How does a small helical protein grip a surface that mixes greasy side chains with exposed charges and a cysteine-rich loop? It has to cover the nonpolar parts without stranding the polar ones. That is the problem posed by this site on ArsD, the bacterial arsenite efflux transporter metallochaperone. All structures and outcomes here are model predictions, not laboratory measurements.

Target sequence: MARLEIFEPARCCPSGVCGTNIDQGLVQFTADLEWVKSRGVEVERYNLAQQPDKFVQSEPVKNAMALAGDKCLPIILADGRIVAQNTYPDRSILARLAGLATE

Starting binder: SRKRMERRVNEALKIIDRYEKKGLISKKLAEKKKSIIKKAFKLAKDENDKKVLAIAIKAILPNLVIEAKQYAKKNN

Computed backbone of the complex, before any changes:
Amino acid sequence: MARLEIFEPARCCPSGVCGTNIDQGLVQFTADLEWVKSRGVEVERYNLAQQPDKFVQSEPVKNAMALAGDKCLPIILADGRIVAQNTYPDRSILARLAGLATE
Amino acid sequence: SRKRMERRVNEALKIIDRYEKKGLISKKLAEKKKSIIKKAFKLAKDENDKKVLAIAIKAILPNLVIEAKQYAKKNN
């Protein structure tokens, strides 16, 4: 199983709420991450406005942002390697990226 | 440059201080946000570090406005 790190843009609160609006895709992604965590996968989420130090400290994220700005976000790392950019994968893709057994 | 980035950091800290002094955010939140920016600035050494920090600083004001609106709802 891989350790997942999700680096998210600053436009929303850490809970996925964007001002007064709820992004339903982000709500579903949060539920899918909780499911992945329940399967024993380590998951960390970082927001650019809340944990900018984590973005600076990650070489692959820093390099991607130096080229594309925040448009490359979200970025998902699996064991420190970029496995997704600018997309919130669905549950089946997340499971594969985390190295969970497929059934 | 580092001097240019230091000016951006200082301006962001002043904006956060202004929000706290106006009662738009709590003192605890203001101190947390300033600490986060200062820590990121201390860690930002190469040019790519500074680019990432610059992007983060540009995002702080919109995020701070959202938090101030939420704080006002709770204290209204």
């Amino acid at each position: 199983m891989a350790r997942l790190e999700i680096f998210e843009p600053a436009r929303c609160c850490p809970s996925g709420v964007c001002g007064t609006n709820i992004d339903q895709g982000l709500v579903q992604f949060t539920a899918d991450l909780e499911w992945v965590k329940s399967r024993g996968v380590e998951v960390e989420r970082y927001n650019l406005a809340q944990q900018p130090d984590k973005f600076v400290q990650s070489e692959p994220v820093k390099n991607a942002m130096a080229l594309a700005g925040d448009k490359c976000l979200p970025i998902i790392l699996a064991d420190g390697r970029i496995v997704a950019q600018n997309t919130y994968p669905d549950r089946s893709i997340l499971a594969r990226l985390a190295g969970l057994a497929t059934e | 440059s580092r001097k240019r980035m230091e000016r951006r950091v200082n301006e962001a800290l002043k904006i956060i201080d202004r929000y706290e002094k106006k009662g738009l955010i709590s003192k605890k939140l203001a101190e947390k946000k300033k600490s986060i920016i200062k820590k990121a600035f201390k860690l930002a050494k190469d040019e790519n570090d500074k680019k990432v920090l610059a992007i983060a600083i540009k995002a702080i004001l919109p995020n701070l406005v959202i938090e101030a609106k939420q704080y006002a709802k709770k204290n209204n």

Each mutant is made from the running best and compared with it.

What happens when binder glutamate 67, which hydrogen bonds to target Gln50, changes to glutamine? The mutant underperforms in silico. Gln67 only grazes Gln50, suggesting that the charged carboxylate is the better partner for that amide.

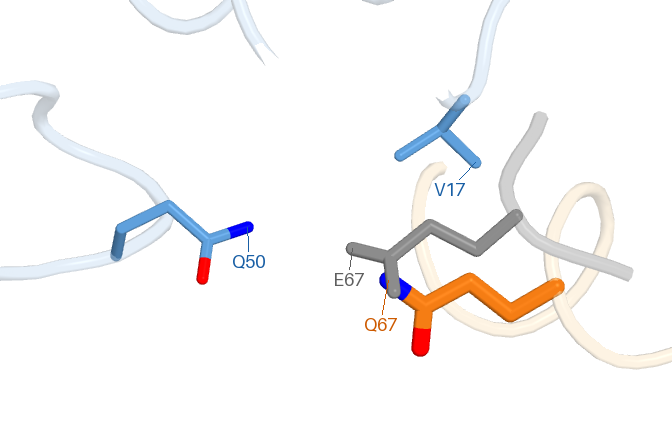
Glutamate 67 to glutamine near target Val17 and Gln50, with the old side chain gray, the new one orange and target residues blue. In every panel, a dashed line is a polar contact in that particular model; the text counts only contacts that most of the models share.

What about leucine 43 to valine with isoleucine 55 to methionine, where Leu43 meets target Gln57 and Ile55 lies against target Met65, Gly69 and Asp70? The pair outperforms the start in silico and becomes the running best. Val43 adds target Asp53 and Val56, Met55 keeps the old partners, and binder Asn63 gains a hydrogen bond to target Arg11's backbone. A shorter side chain and a more flexible one may let the helices settle closer, though neither change can be credited alone.

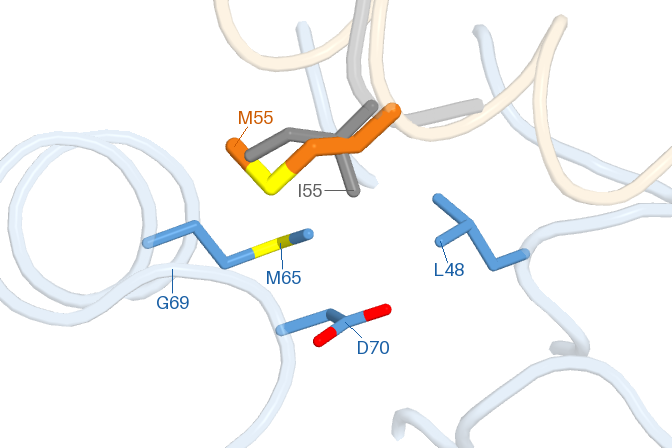
Isoleucine 55 to methionine beside target Leu48, Met65, Gly69 and Asp70.

Binder Lys33 brushes target Ala49 and Gln50, while Met55 covers target Met65, Gly69 and Asp70. How do lysine 33 to leucine and methionine 55 to tryptophan fare? By the model, binding is less likely. Trp55 keeps those partners and Leu33 reaches target Pro14, but the binder's contacts with target Arg11 and Cys12 give way to others along that loop. Either change may shift the fit.

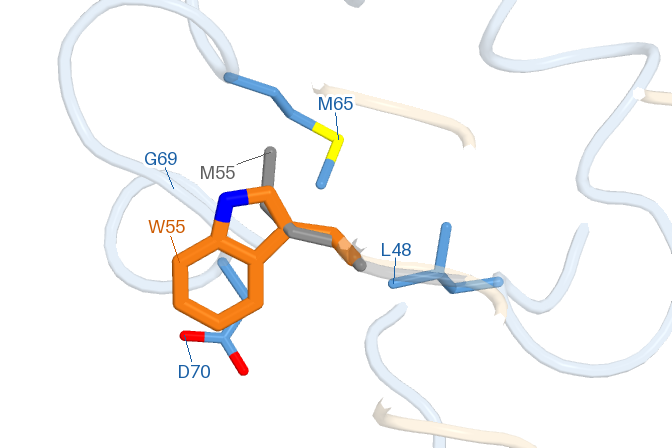
Methionine 55 to tryptophan with target Leu48, Met65, Gly69 and Asp70.

What does alanine 56 to methionine do where the binder meets target Leu48 and Pro52? It underperforms badly in silico. Met56 touches the same residues, yet neighboring contacts with target Ala49, Asp53 and Lys62 drop away. The longer side chain probably props the surfaces apart.

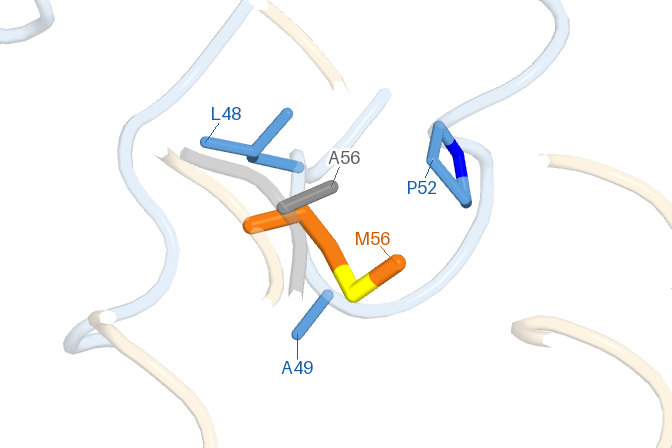
Alanine 56 to methionine facing target Leu48, Ala49 and Pro52.

And lysine 32 to methionine with methionine 55 to tyrosine, given that Lys32 skims target Gln50 and Met55 rests on target Met65, Gly69 and Asp70? This mutant is less likely to bind, by the model. Met32 finds no lasting partner, Tyr55 lets go of Asp70, and links to target Arg11 and Cys12 again vanish. A rigid ring may fit poorly at 55, but the other change could also be responsible.

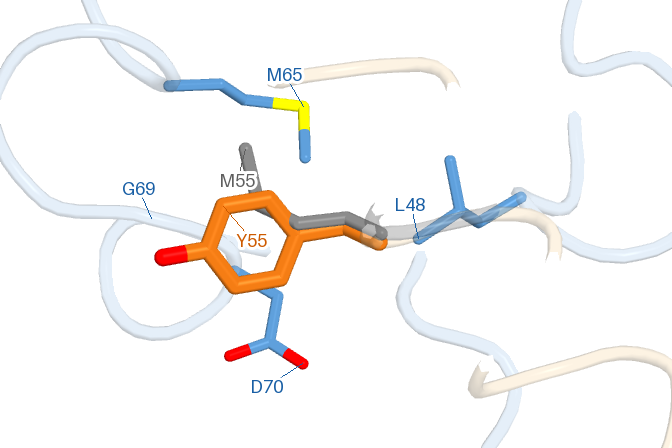
Methionine 55 to tyrosine near target Leu48, Met65, Gly69 and Asp70.

Binder Gln70 hardly reaches target Gly19, so what comes of glutamine 70 to glutamate? The prediction is essentially unchanged, and the change is not kept. Glu70 has no stable contact, and there was probably little to lose.

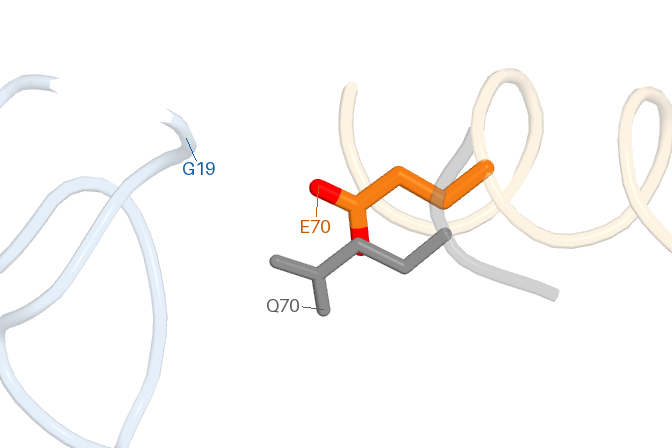
Glutamine 70 to glutamate beside target Gly19.

How does the binder respond to aspartate 46 to glutamine with methionine 55 to tryptophan, where Asp46 forms a salt bridge with target Lys62 and Met55 sits on target Met65, Gly69 and Asp70? It is far less likely to bind, by the model, which cannot place it reliably. The earlier Trp55 mutant stayed docked, so losing the charge pair is a plausible contributor.

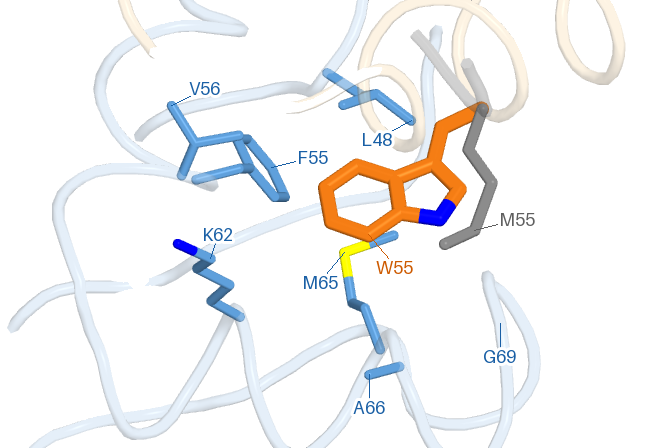
Methionine 55 to tryptophan among target Leu48, Phe55, Val56, Lys62, Met65, Ala66 and Gly69.

Binder Ile60 leans on target Ala49; what follows from isoleucine 60 to aspartate? In silico this outperforms the running best and replaces it. Asp60 still meets Ala49, while binder Asn63 gains target Cys12, and binder Ile66 and Gln70 gain target Cys18. No salt bridge appears to explain the result, but a shorter side chain may let this helix approach the cysteine loop.

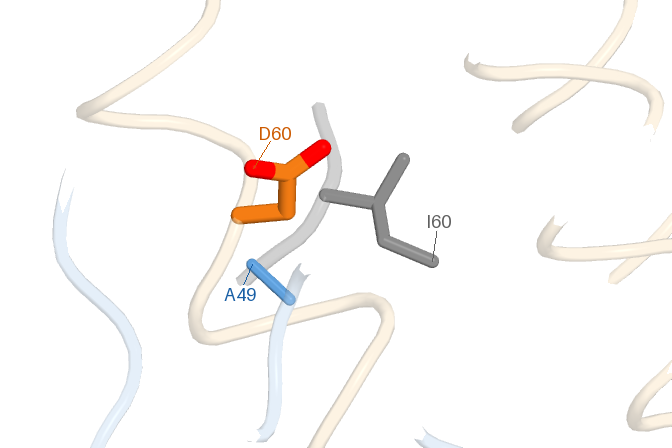
Isoleucine 60 to aspartate next to target Ala49.

What about glutamine 70 to glutamate with lysine 73 to arginine, now that Gln70 rests against target Cys18 while Lys73 has no regular partner? The mutant draws level in silico and is set aside. Glu70 just grazes target Gly19 and Arg73 stays free, so both positions seem peripheral.

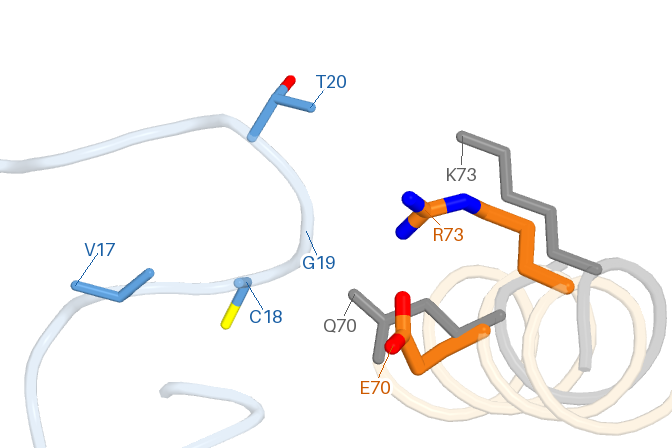
Glutamine 70 to glutamate and lysine 73 to arginine near target Val17, Cys18, Gly19 and Thr20.

Binder Ala40 nestles against target Pro52 and Asp53, and Asp46 pairs with target Lys62. What is the effect of alanine 40 to histidine with aspartate 46 to methionine? Binding becomes much less likely, by the model. His40 keeps its neighbors, but Met46 has no partner and binder Lys39 loses its salt bridge to Asp53. Crowding at 40 and the missing charge at 46 could both contribute.

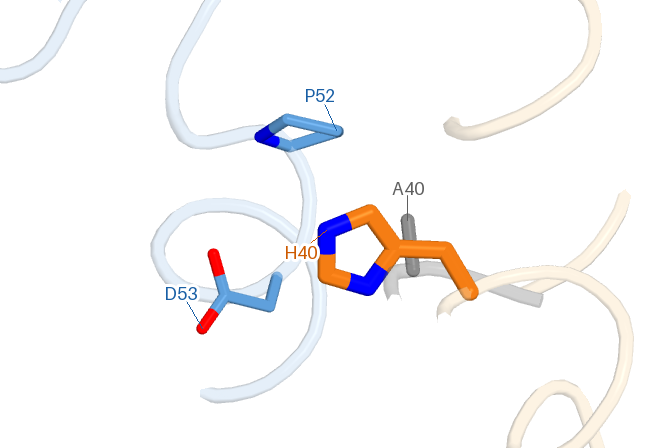
Alanine 40 to histidine against target Pro52 and Asp53.

Does glutamine 70 to glutamate matter alone, with Gln70 lying on target Cys18? The model sees no real difference, and Gln70 stays. Glu70 drifts out of contact, so that touch on Cys18 appears dispensable.

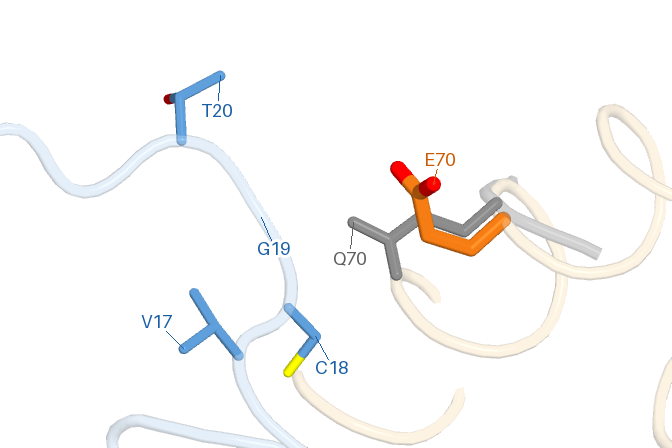
Glutamine 70 to glutamate with target Val17, Cys18, Gly19 and Thr20.

Binder Val52 is surrounded by target Phe55, Val56, Lys62 and Met65. How does valine 52 to isoleucine do? It underperforms in silico. Ile52 has the same partners, but the binder loses contacts with target Ala66, Asp70 and Cys18, while regaining one between its Ala56 and target Pro52. Valine probably fills this pocket already, so extra carbon nudges the helix.

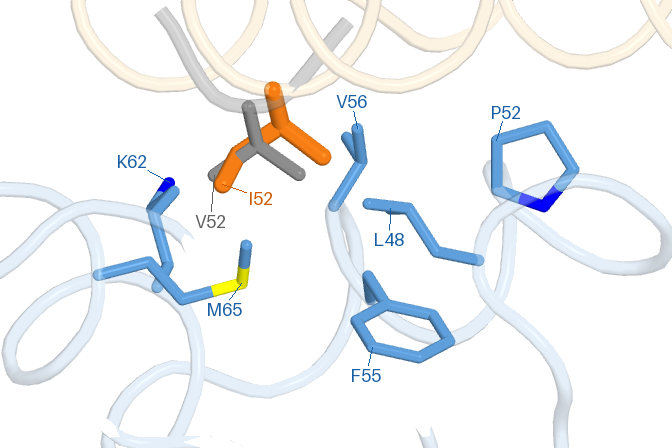
Valine 52 to isoleucine among target Leu48, Pro52, Phe55, Val56, Lys62 and Met65.

What of lysine 32 to glutamine with isoleucine 66 to proline, where Lys32 now hydrogen bonds to target Gln50 and Ile66 covers target Cys12 and Cys18? The pair underperforms by a wide margin in silico. Neither new residue holds a contact. Proline lacks the backbone hydrogen a helix needs and may distort the stretch facing the cysteines, although the lost Gln50 bond could matter too.

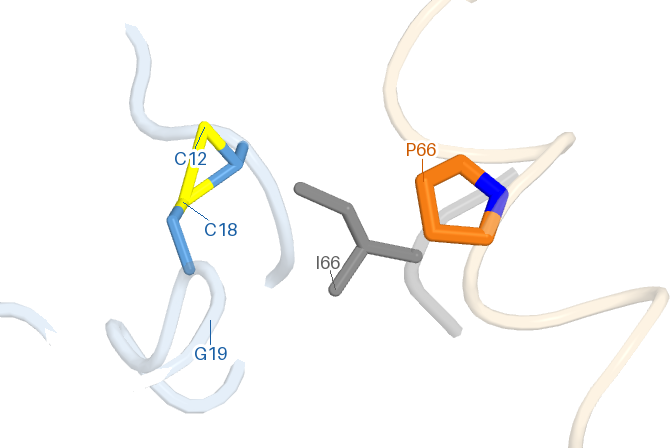
Isoleucine 66 to proline near target Cys12, Cys18 and Gly19.

With binder Lys32 bonded to target Gln50 and Ala40 against target Pro52 and Asp53, what do lysine 32 to aspartate and alanine 40 to glutamate bring? The model rates binding far less likely and finds no trustworthy arrangement. Glu40 would put bulk and negative charge beside Asp53, while Asp32 cannot donate lysine's hydrogen bond. Either might be to blame.

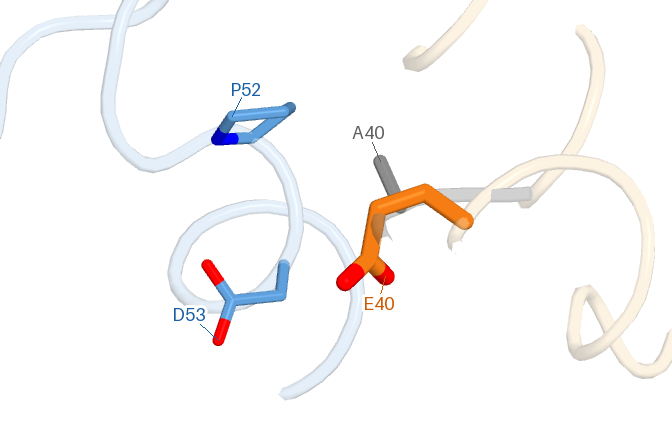
Alanine 40 to glutamate beside target Pro52 and Asp53.

How about alanine 40 to tyrosine with asparagine 63 to leucine, where Ala40 adjoins target Pro52 and Asp53 and Asn63 touches target Cys12? This mutant underperforms severely in silico. Tyr40 hydrogen bonds to Asp53 and Leu63 spreads over target Ala10, Arg11 and Cys12, yet binder Lys39 and Val43 lose Asp53. The echo of the His40 mutant suggests crowding at 40, without proving it.

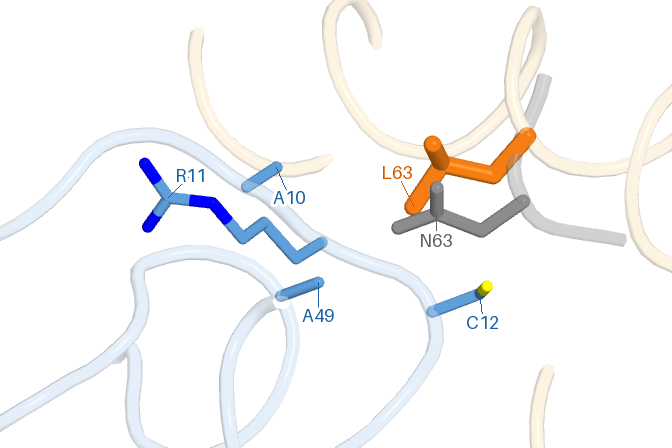
Asparagine 63 to leucine near target Ala10, Arg11, Cys12 and Ala49.

Binder Asp49 lies against target Val56 and Lys62, forming a salt bridge with the lysine. What does aspartate 49 to leucine do? By the model it is much less likely to bind, with no dependable docked position. Leucine cannot balance the lysine's charge, so this salt bridge looks like an anchor.

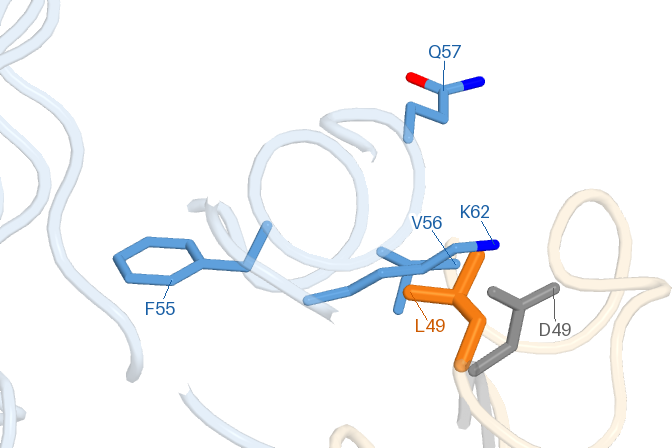
Aspartate 49 to leucine, laid onto the earlier design's pose, with target Phe55, Val56, Gln57 and Lys62.

What happens with lysine 51 to glutamate and valine 52 to isoleucine, where Lys51 rests on target Ala66 and Val52 sits among target Phe55, Val56, Lys62 and Met65? They underperform in silico. Ile52 keeps its pocket, but Glu51 makes no lasting contact and binder Asn48 also leaves Ala66. Ile52 fell short alone, so Glu51 need not be the cause.

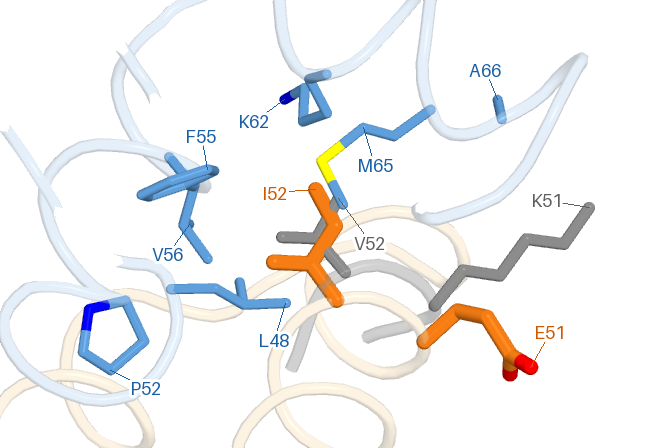
Lysine 51 to glutamate and valine 52 to isoleucine with target Leu48, Pro52, Phe55, Val56, Lys62, Met65 and Ala66.

The best design overall carries leucine 43 to valine, isoleucine 55 to methionine and isoleucine 60 to aspartate. It far outperforms the start in silico, with a confidently predicted interface.

Final binder: SRKRMERRVNEALKIIDRYEKKGLISKKLAEKKKSIIKKAFKVAKDENDKKVLAMAIKADLPNLVIEAKQYAKKNN

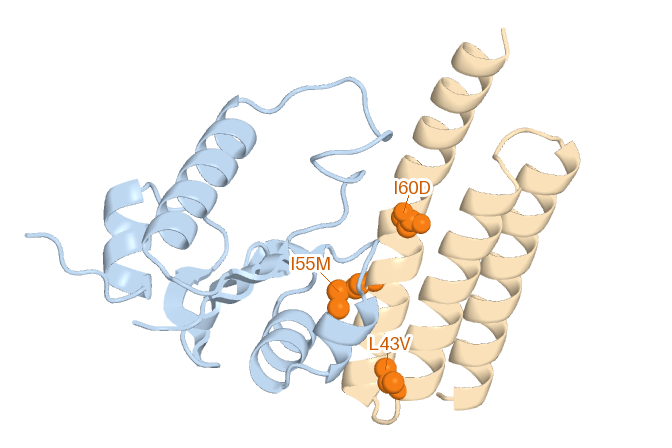
The whole final complex, with the target pale blue, the binder pale orange and side chains that differ from the start as orange spheres.

So what does this target want from a binder? The predictions favor a compact nonpolar center, with binder Val52 in the pocket by target Phe55 and Met65, and Ala56 against target Leu48. Around it they favor matched charges: binder Asp49, and probably Asp46, for target Lys62, and binder Lys39 for target Asp53. They also favor Glu67 over glutamine, Asp60 over isoleucine, and Val43 and Met55 as a pair. Binder Lys32 bonds to target Gln50 and Ile66 covers the cysteines, while positions 70 and 73 tolerate the swaps tried.

The predictions argue against enlarging binder positions 52 or 56, or trading Asp49 for a nonpolar residue. On evidence from paired changes only, they also discourage bulk at 40, aromatic rings at 55 and proline at 66.